Shaping a minibinder against Paracoccus arsenate reductase

The starting design is a helical minibinder of 73 residues that lies against its target, arsenate reductase from Paracoccus, mainly along its third helix.

Target sequence: MSDYTIWHNPKCSTSRFVLQALRDSGADVTVRDYQAQPPTADELRAALDRLGIAPRELLRRKNTPYDDLGLADPSLSDDALIAAMADHPALIERPVVFGPQGARLCRPKETVFDLLGG

Starting design: MDYRRELRRIRRRLKRIAKTLDYREFLELEREFWRIAREMPRDSEELRYMLYDLEDDFDELEEFFKAMMAAMQ

Modelled complex:
């Protein structure tokens, strides 16, 4: 059983920093490359619930199909946004960390220390 | 503070630094940016996108500088 799970993008320096901080703490860390193994819609709903945020707070725009998919349309339902993230995992902001003290979107990267110290 | 204006100014300055590769100017701007990033509320969707995009850009350029300096040793 790992103490933490990180939805990790190895091409993202923020994600690398957070993973290193988790490992430096001595914790067991499960690394999920969420773009290689996309979260299902159900996993995304559970993650959003644990994070306590709306789906739009987990969306990223730059270098994603956000604009092409018309995701700026405010009439889109939460389920539509979640389905888009499941279909196009690049839309998912990172890193997301799940641990015994809760879940956090580690933006800024120092947010990881709230999970370790708290 | 007018975070939209400040993030736009920082973005313009970072684009210039990416061309000049002036590491001293980079460190000065990075310090200012991360202070703002810690303080800024996350309730504006547009500003949140700008902030997170800039966080990525700063981290990537920092890694570039570190790799460049390591290669010179």
């Amino acid at each position: 059983m790992s103490d933490y799970t990180i939805w990790h993008n190895p091409k993202c320096s923020t994600s690398r920093f957070v993973l290193q901080a988790l490992r430096d703490s001595g914790a067991d860390v499960t690394v999920r490359d969420y773009q290689a193994q996309p979260p299902t819609a159900d996993e995304l709903r559970a993650a959003l619930d644990r994070l306590g945020i709306a789906p739009r707070e987990l969306l990223r725009r730059k270098n994603t199909p956000y604009d092409d998919l018309g995701l700026a349309d405010p009439s889109l339902s939460d389920d539509a946004l979640i389905a888009a993230m499941a279909d196009h995992p690049a839309l998912i902001e990172r890193p997301v960390v799940f641990g015994p003290q809760g879940a956090r979107l580690c933006r800024p990267k120092e947010t990881v220390f709230d999970l370790l110290g708290g | 503070m007018d975070y939209r204006r400040e993030l736009r100014r920082i973005r313009r300055r970072l684009k210039r630094i990416a061309k000049t590769l002036d590491y001293r100017e980079f460190l000065e701007l990075e310090r200012e940016f991360w202070r703002i990033a810690r303080e800024m509320p996350r309730d504006s969707e547009e500003l949140r996108y700008m902030l997170y995009d800039l966080e990525d850009d700063f981290d990537e350029l920092e890694e570039f500088f570190k790799a460049m300096m390591a290669a010179m040793q």

On that helix, binder Glu55, Asp56, Asp57, Asp59 and Glu63 form salt bridges across a basic target surface comprising Arg16, Arg60, Lys62, Arg94, Arg107 and Lys109. Nearer the start of the helix, binder Glu45, Arg48, Tyr49, Tyr52 and Asp53 extend the interface, while Trp34 on helix 2 rests against target Pro108. All structures and effects on binding described here are computed, not measured.

Design 1. Binding is evaluated for E60M, which is predicted to hurt it. Binder Glu60, on helix 3, only grazes target Ser13, and the methionine variant cannot be placed reliably. So faint a contact explains little, though the negative charge may suit the basic surroundings.

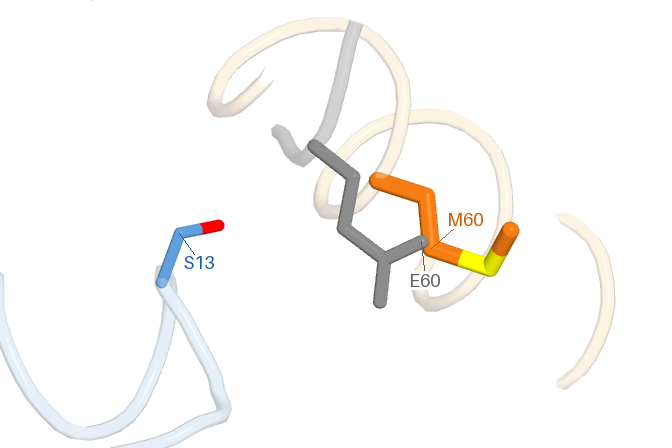
E60M beside target Ser13, with the old side chain gray, the new one orange and target residues blue. Only one of the repeated predictions is pictured each time, with dashes for its possible hydrogen bonds; a bond that most other predictions lack is treated as absent in the text.

Design 2. Given R42E, the model would expect weaker binding than for the running best, still the starting design. Binder Arg42 sits in a loop, just brushing target Arg107 and Pro108. The charge reversal leaves the binding arrangement uncertain, for reasons these marginal contacts do not reveal.

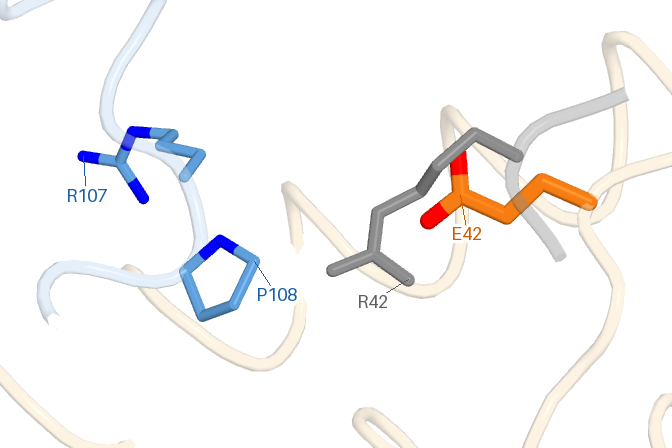
R42E with target Arg107 and Pro108.

Design 3. Per the model, R48N probably impairs recognition of the target. On helix 3, binder Arg48 hydrogen bonds to the backbone of target Arg56 and lies against Glu57. The variant has no dependable placement, but asparagine is plausibly too short to reach the same partners.

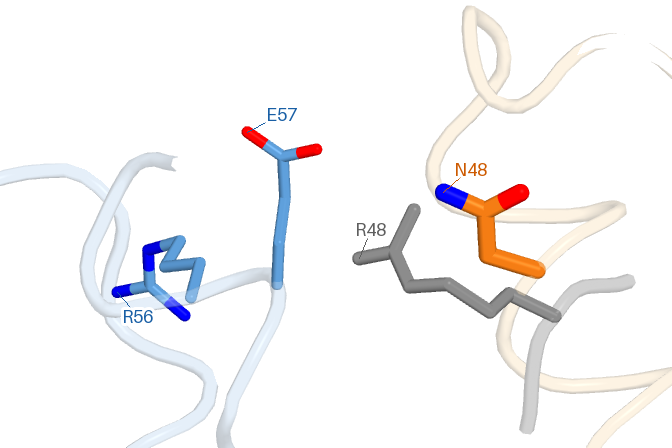
R48N with target Arg56 and Glu57.

Design 4. Binding is evaluated for D53K, and the prediction is that it suffers. Binder Asp53, midway along helix 3, rests against target Lys62. A lysine here would bring positive charges together, which may be why the modelled complex becomes poorly defined.

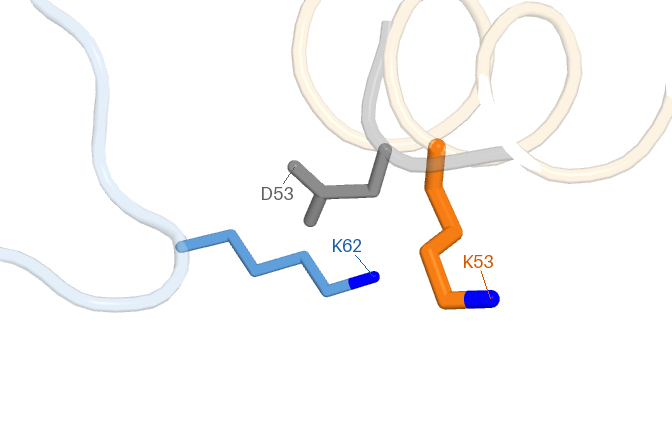
D53K next to target Lys62.

Design 5. Given Y52E, binding is expected to diminish. Binder Tyr52 on helix 3 sits against target Glu93 and Arg107, and its backbone hydrogen bonds to Arg107. The new contacts are unresolved. Glutamate keeps the same backbone atoms, so the likelier costs are the lost aromatic surface and an acid placed near Glu93.

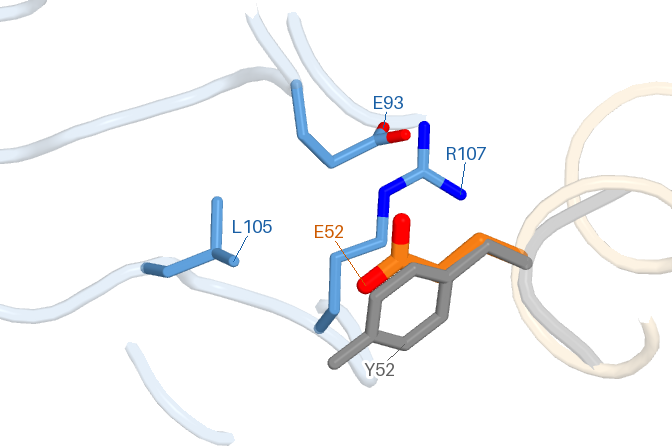
Y52E laid onto the starting design's pose, with target Glu93, Leu105 and Arg107.

Design 6. Per the model, E55W probably weakens recognition. Binder Glu55 on helix 3 forms a salt bridge with target Arg107, which a neutral tryptophan cannot do. The large ring may also crowd the interface, although the variant's position is too uncertain to tell.

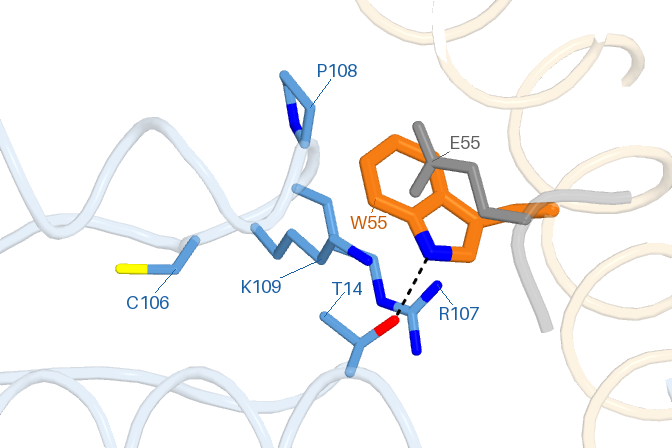
E55W among target Thr14, Arg107, Pro108 and Lys109.

Design 7. Binding is evaluated for E45V, which lowers the predicted affinity. Binder Glu45, early in helix 3, pairs with target Arg56, and with valine no clear docking emerges. Valine both removes the charge and, being branched close to the backbone, suits helices less well. Either could contribute.

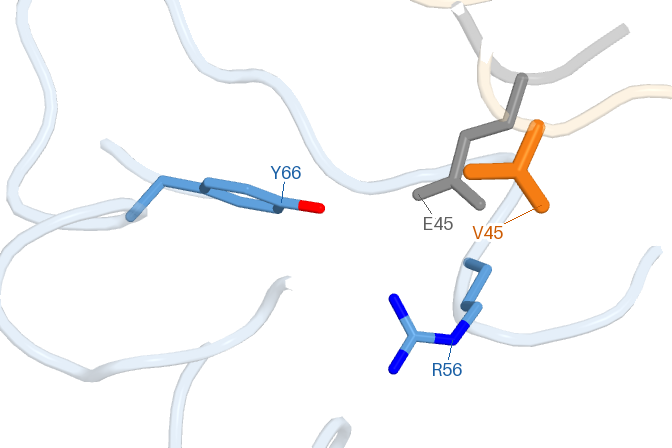
E45V with target Arg56 and Tyr66.

Design 8. Given A37I, the model would expect poorer binding. Binder Ala37 on helix 2 has no lasting contact with the target, and the isoleucine variant is not reliably positioned. The contacts offer no explanation, though there may be room for only a small side chain.

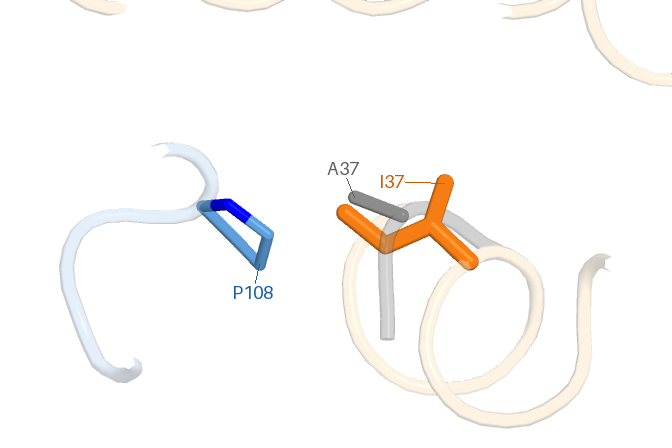
A37I near target Pro108.

Design 9. Per the model, D56L probably impairs recognition severely. Binder Asp56 on helix 3 forms salt bridges with target Arg60, Arg94 and Arg107, despite the like charge of Glu93 nearby. Leucine gives no trustworthy complex, presumably because a hydrocarbon side chain leaves this arginine cluster without its partner on the binder.

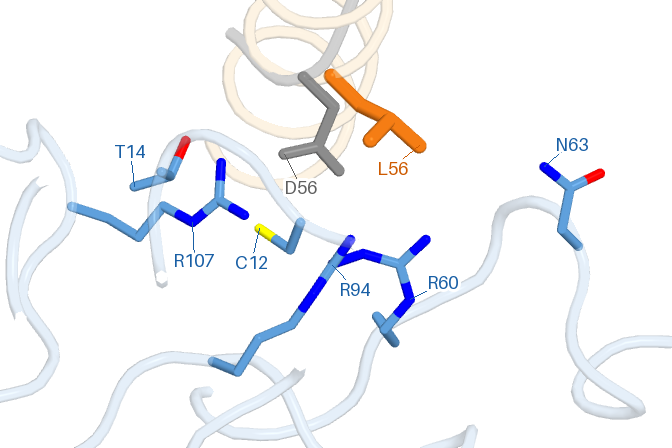
D56L laid onto the starting design's pose, with target Thr14, Arg60, Arg94 and Arg107.

Design 10. Binding is evaluated for D53M, which is computed to weaken it. Methionine replaces the binder aspartate lying against target Lys62, and the fit becomes uncertain. Since neutral methionine and positive lysine both do worse here, repulsion alone cannot cover both results, and the aspartate itself seems useful.

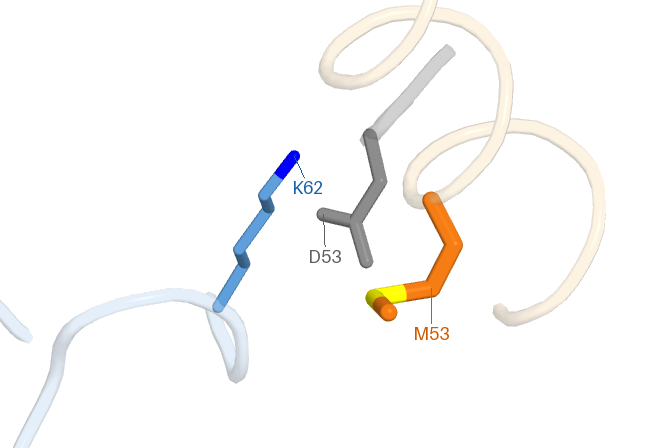
D53M next to target Lys62.

Design 11. Given R42L, the expectation is reduced binding. The binder's loop arginine only skims target Arg107 and Pro108, and the leucine variant has no settled placement. Neither an acidic nor a hydrophobic residue stands in for it, suggesting a role, perhaps in loop shape, that the contacts do not show.

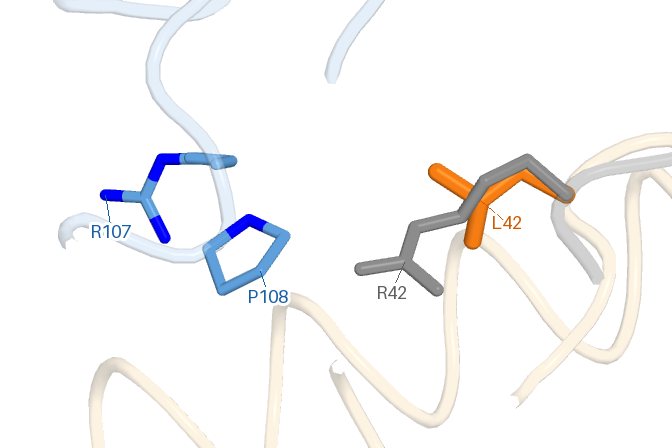
R42L with target Arg107 and Pro108.

Design 12. Per the model, R48K probably makes recognition worse. Lysine keeps the charge of binder Arg48, yet no reliable arrangement results. Together with R48N, this suggests that meeting the target's Arg56 backbone and Glu57 depends on arginine's reach and flat guanidinium group.

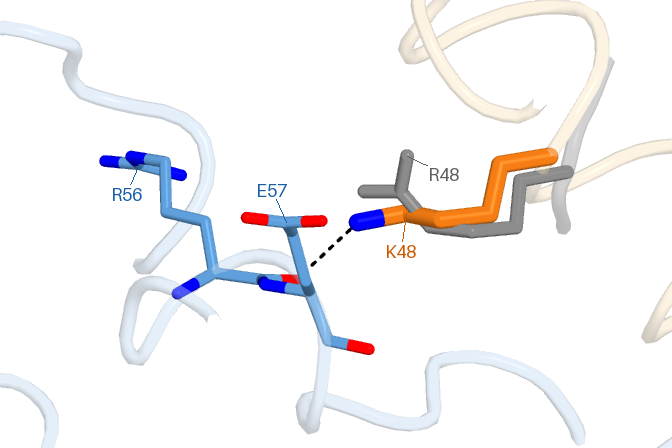
R48K with target Arg56 and Glu57.

Design 13. Binding is evaluated for D56N, which is predicted to reduce it. Asparagine nearly matches the shape of binder Asp56 but cannot form its salt bridges to target Arg60, Arg94 and Arg107, and the docking is again unclear. The penalty is smaller than with leucine, so polarity may partly make up for charge.

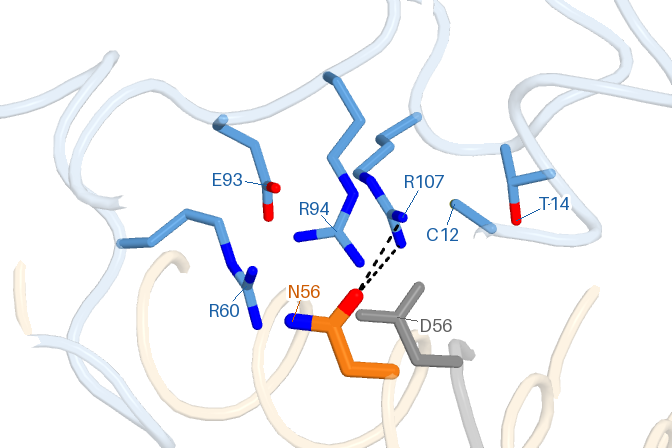
D56N among target Arg60, Glu93, Arg94 and Arg107.

Design 14. Given I36V, the model would expect diminished binding, so the starting design remains the running best. Binder Ile36 on helix 2 makes no consistent target contact, and the variant's placement is doubtful. Removing a methylene group might loosen the binder's own packing, but the interface supplies no answer.

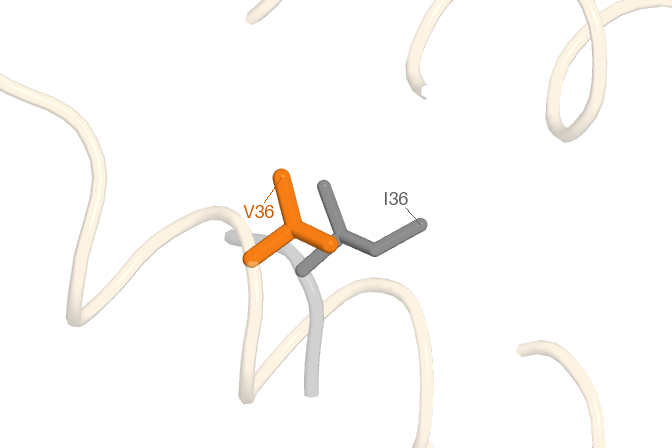
I36V, with no target residue close enough to be drawn.

Design 15. Per the model, W34Y probably enhances recognition greatly, and this design becomes the running best. On binder helix 2, Trp34 lies against target Pro108, whereas Tyr34 meets both Pro108 and Glu110. Elsewhere, salt bridges appear from binder Arg38 to target Glu110 and from binder Glu62 to target Lys109. Binder Asp59 now presses against target Thr14, and binder Asp56 is no longer close to target Glu93. The smaller ring may let both helices settle more favorably.

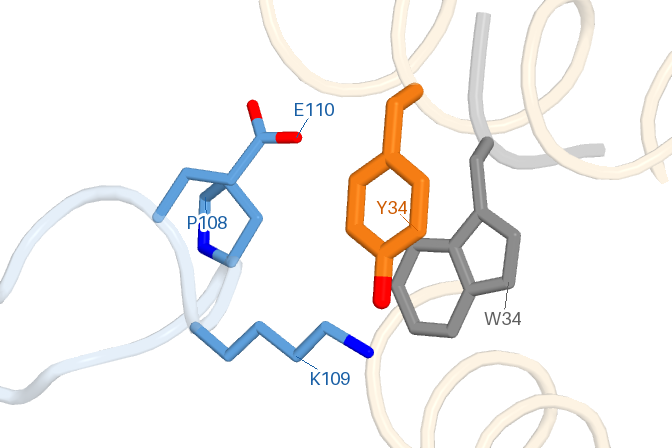
W34Y with target Pro108, Lys109 and Glu110.

Design 16. Binding is evaluated for D56F, added to W34Y, and is predicted to fall sharply. In the running best, binder Asp56 hydrogen bonds to target Thr14 and pairs with Arg94 and Arg107. Phenylalanine can do neither, and yields no credible complex. As with leucine, a nonpolar group seems badly matched to this charged site.

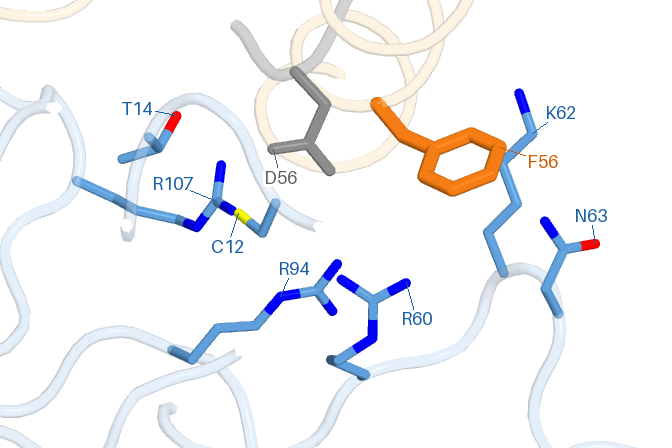
D56F among target Thr14, Arg60, Arg94 and Arg107.

Design 17. Given D59G, the model would expect improved binding, making W34Y+D59G the running best. Binder Asp59 on helix 3 contacts target Ser13, hydrogen bonds to Thr14 and forms a salt bridge with Lys109. Glycine merely brushes Ser13, and binder Glu63 also loses its packing and hydrogen bond with that serine. These losses do not explain a gain. Perhaps the aspartate crowds the site, or costs more to strip of water than its contacts repay.

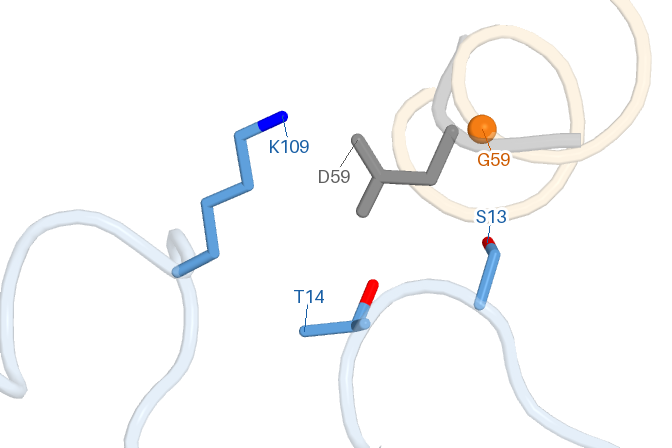
D59G with target Ser13, Thr14 and Lys109.

Design 18. Per the model, E60N probably leaves recognition about as it is, and the change is not carried forward. Binder Glu60 lightly touches target Ser13, while Asn60 lightly touches Ser13 and Arg16. Charge therefore seems dispensable here. The earlier methionine result may instead reflect lost polarity, though it comes from a different background.

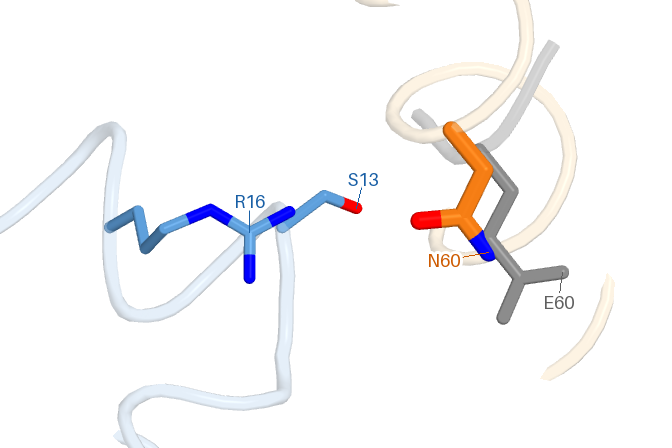
E60N with target Ser13 and Arg16.

Design 19. Binding is evaluated for E63D, which is predicted to help and joins the running best. Binder position 63, on helix 3, keeps its salt bridge to target Arg16 with the shorter acid, and binder Glu60 gains one to target Lys62. The shorter link may shift the helix enough to allow this pairing.

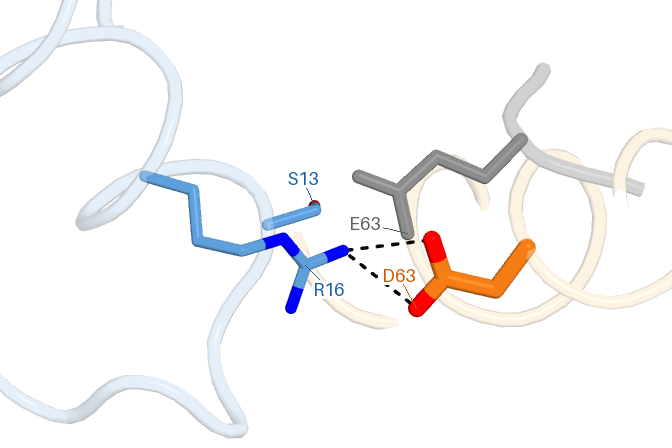
E63D with target Ser13 and Arg16.

The best design overall is W34Y+D59G+E63D, predicted to bind far better than the start, with a confidently modelled interface.

Final sequence: MDYRRELRRIRRRLKRIAKTLDYREFLELEREFYRIAREMPRDSEELRYMLYDLEDDFGELEDFFKAMMAAMQ

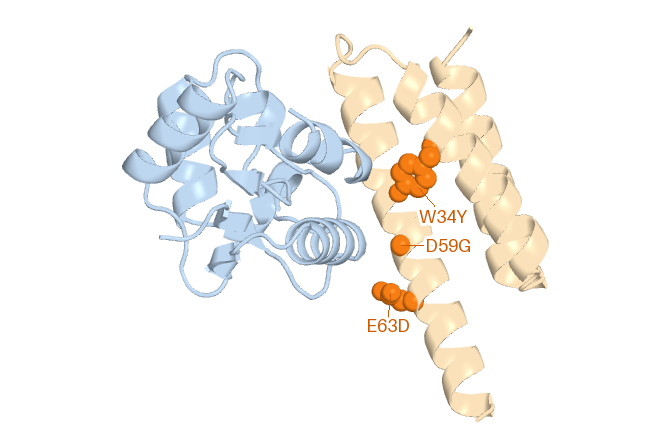
The whole final complex, with the target pale blue, the binder pale orange and side chains that differ from the start as orange spheres.

For this target, the predictions favor an acidic helix laid along its basic surface. Binder Asp56 is central, facing target Arg60, Arg94 and Arg107. Around it, binder Glu55 pairs with target Arg107, binder Asp53, Asp57 and Glu60 gather at target Lys62, and a short acid at binder position 63 meets target Arg16. Binder Glu46 and Tyr49 engage target Arg61, although they, like Asp57, are not varied here.

The predictions also favor particular shapes: tyrosine at binder position 34 against target Pro108, with binder Arg38 reaching target Glu110, tyrosine at 52 against target Glu93 and Arg107, arginine at 48, and small residues at 37 and 59. Binder Ile36, Arg42 and Glu45 are worth keeping, even without steady contacts in the final complex.

The changes to avoid, by these predictions, are nonpolar residues at binder position 56 above all, hydrophobic replacements for the acids at 45, 53, 55 and 60, and a positive charge facing target Lys62.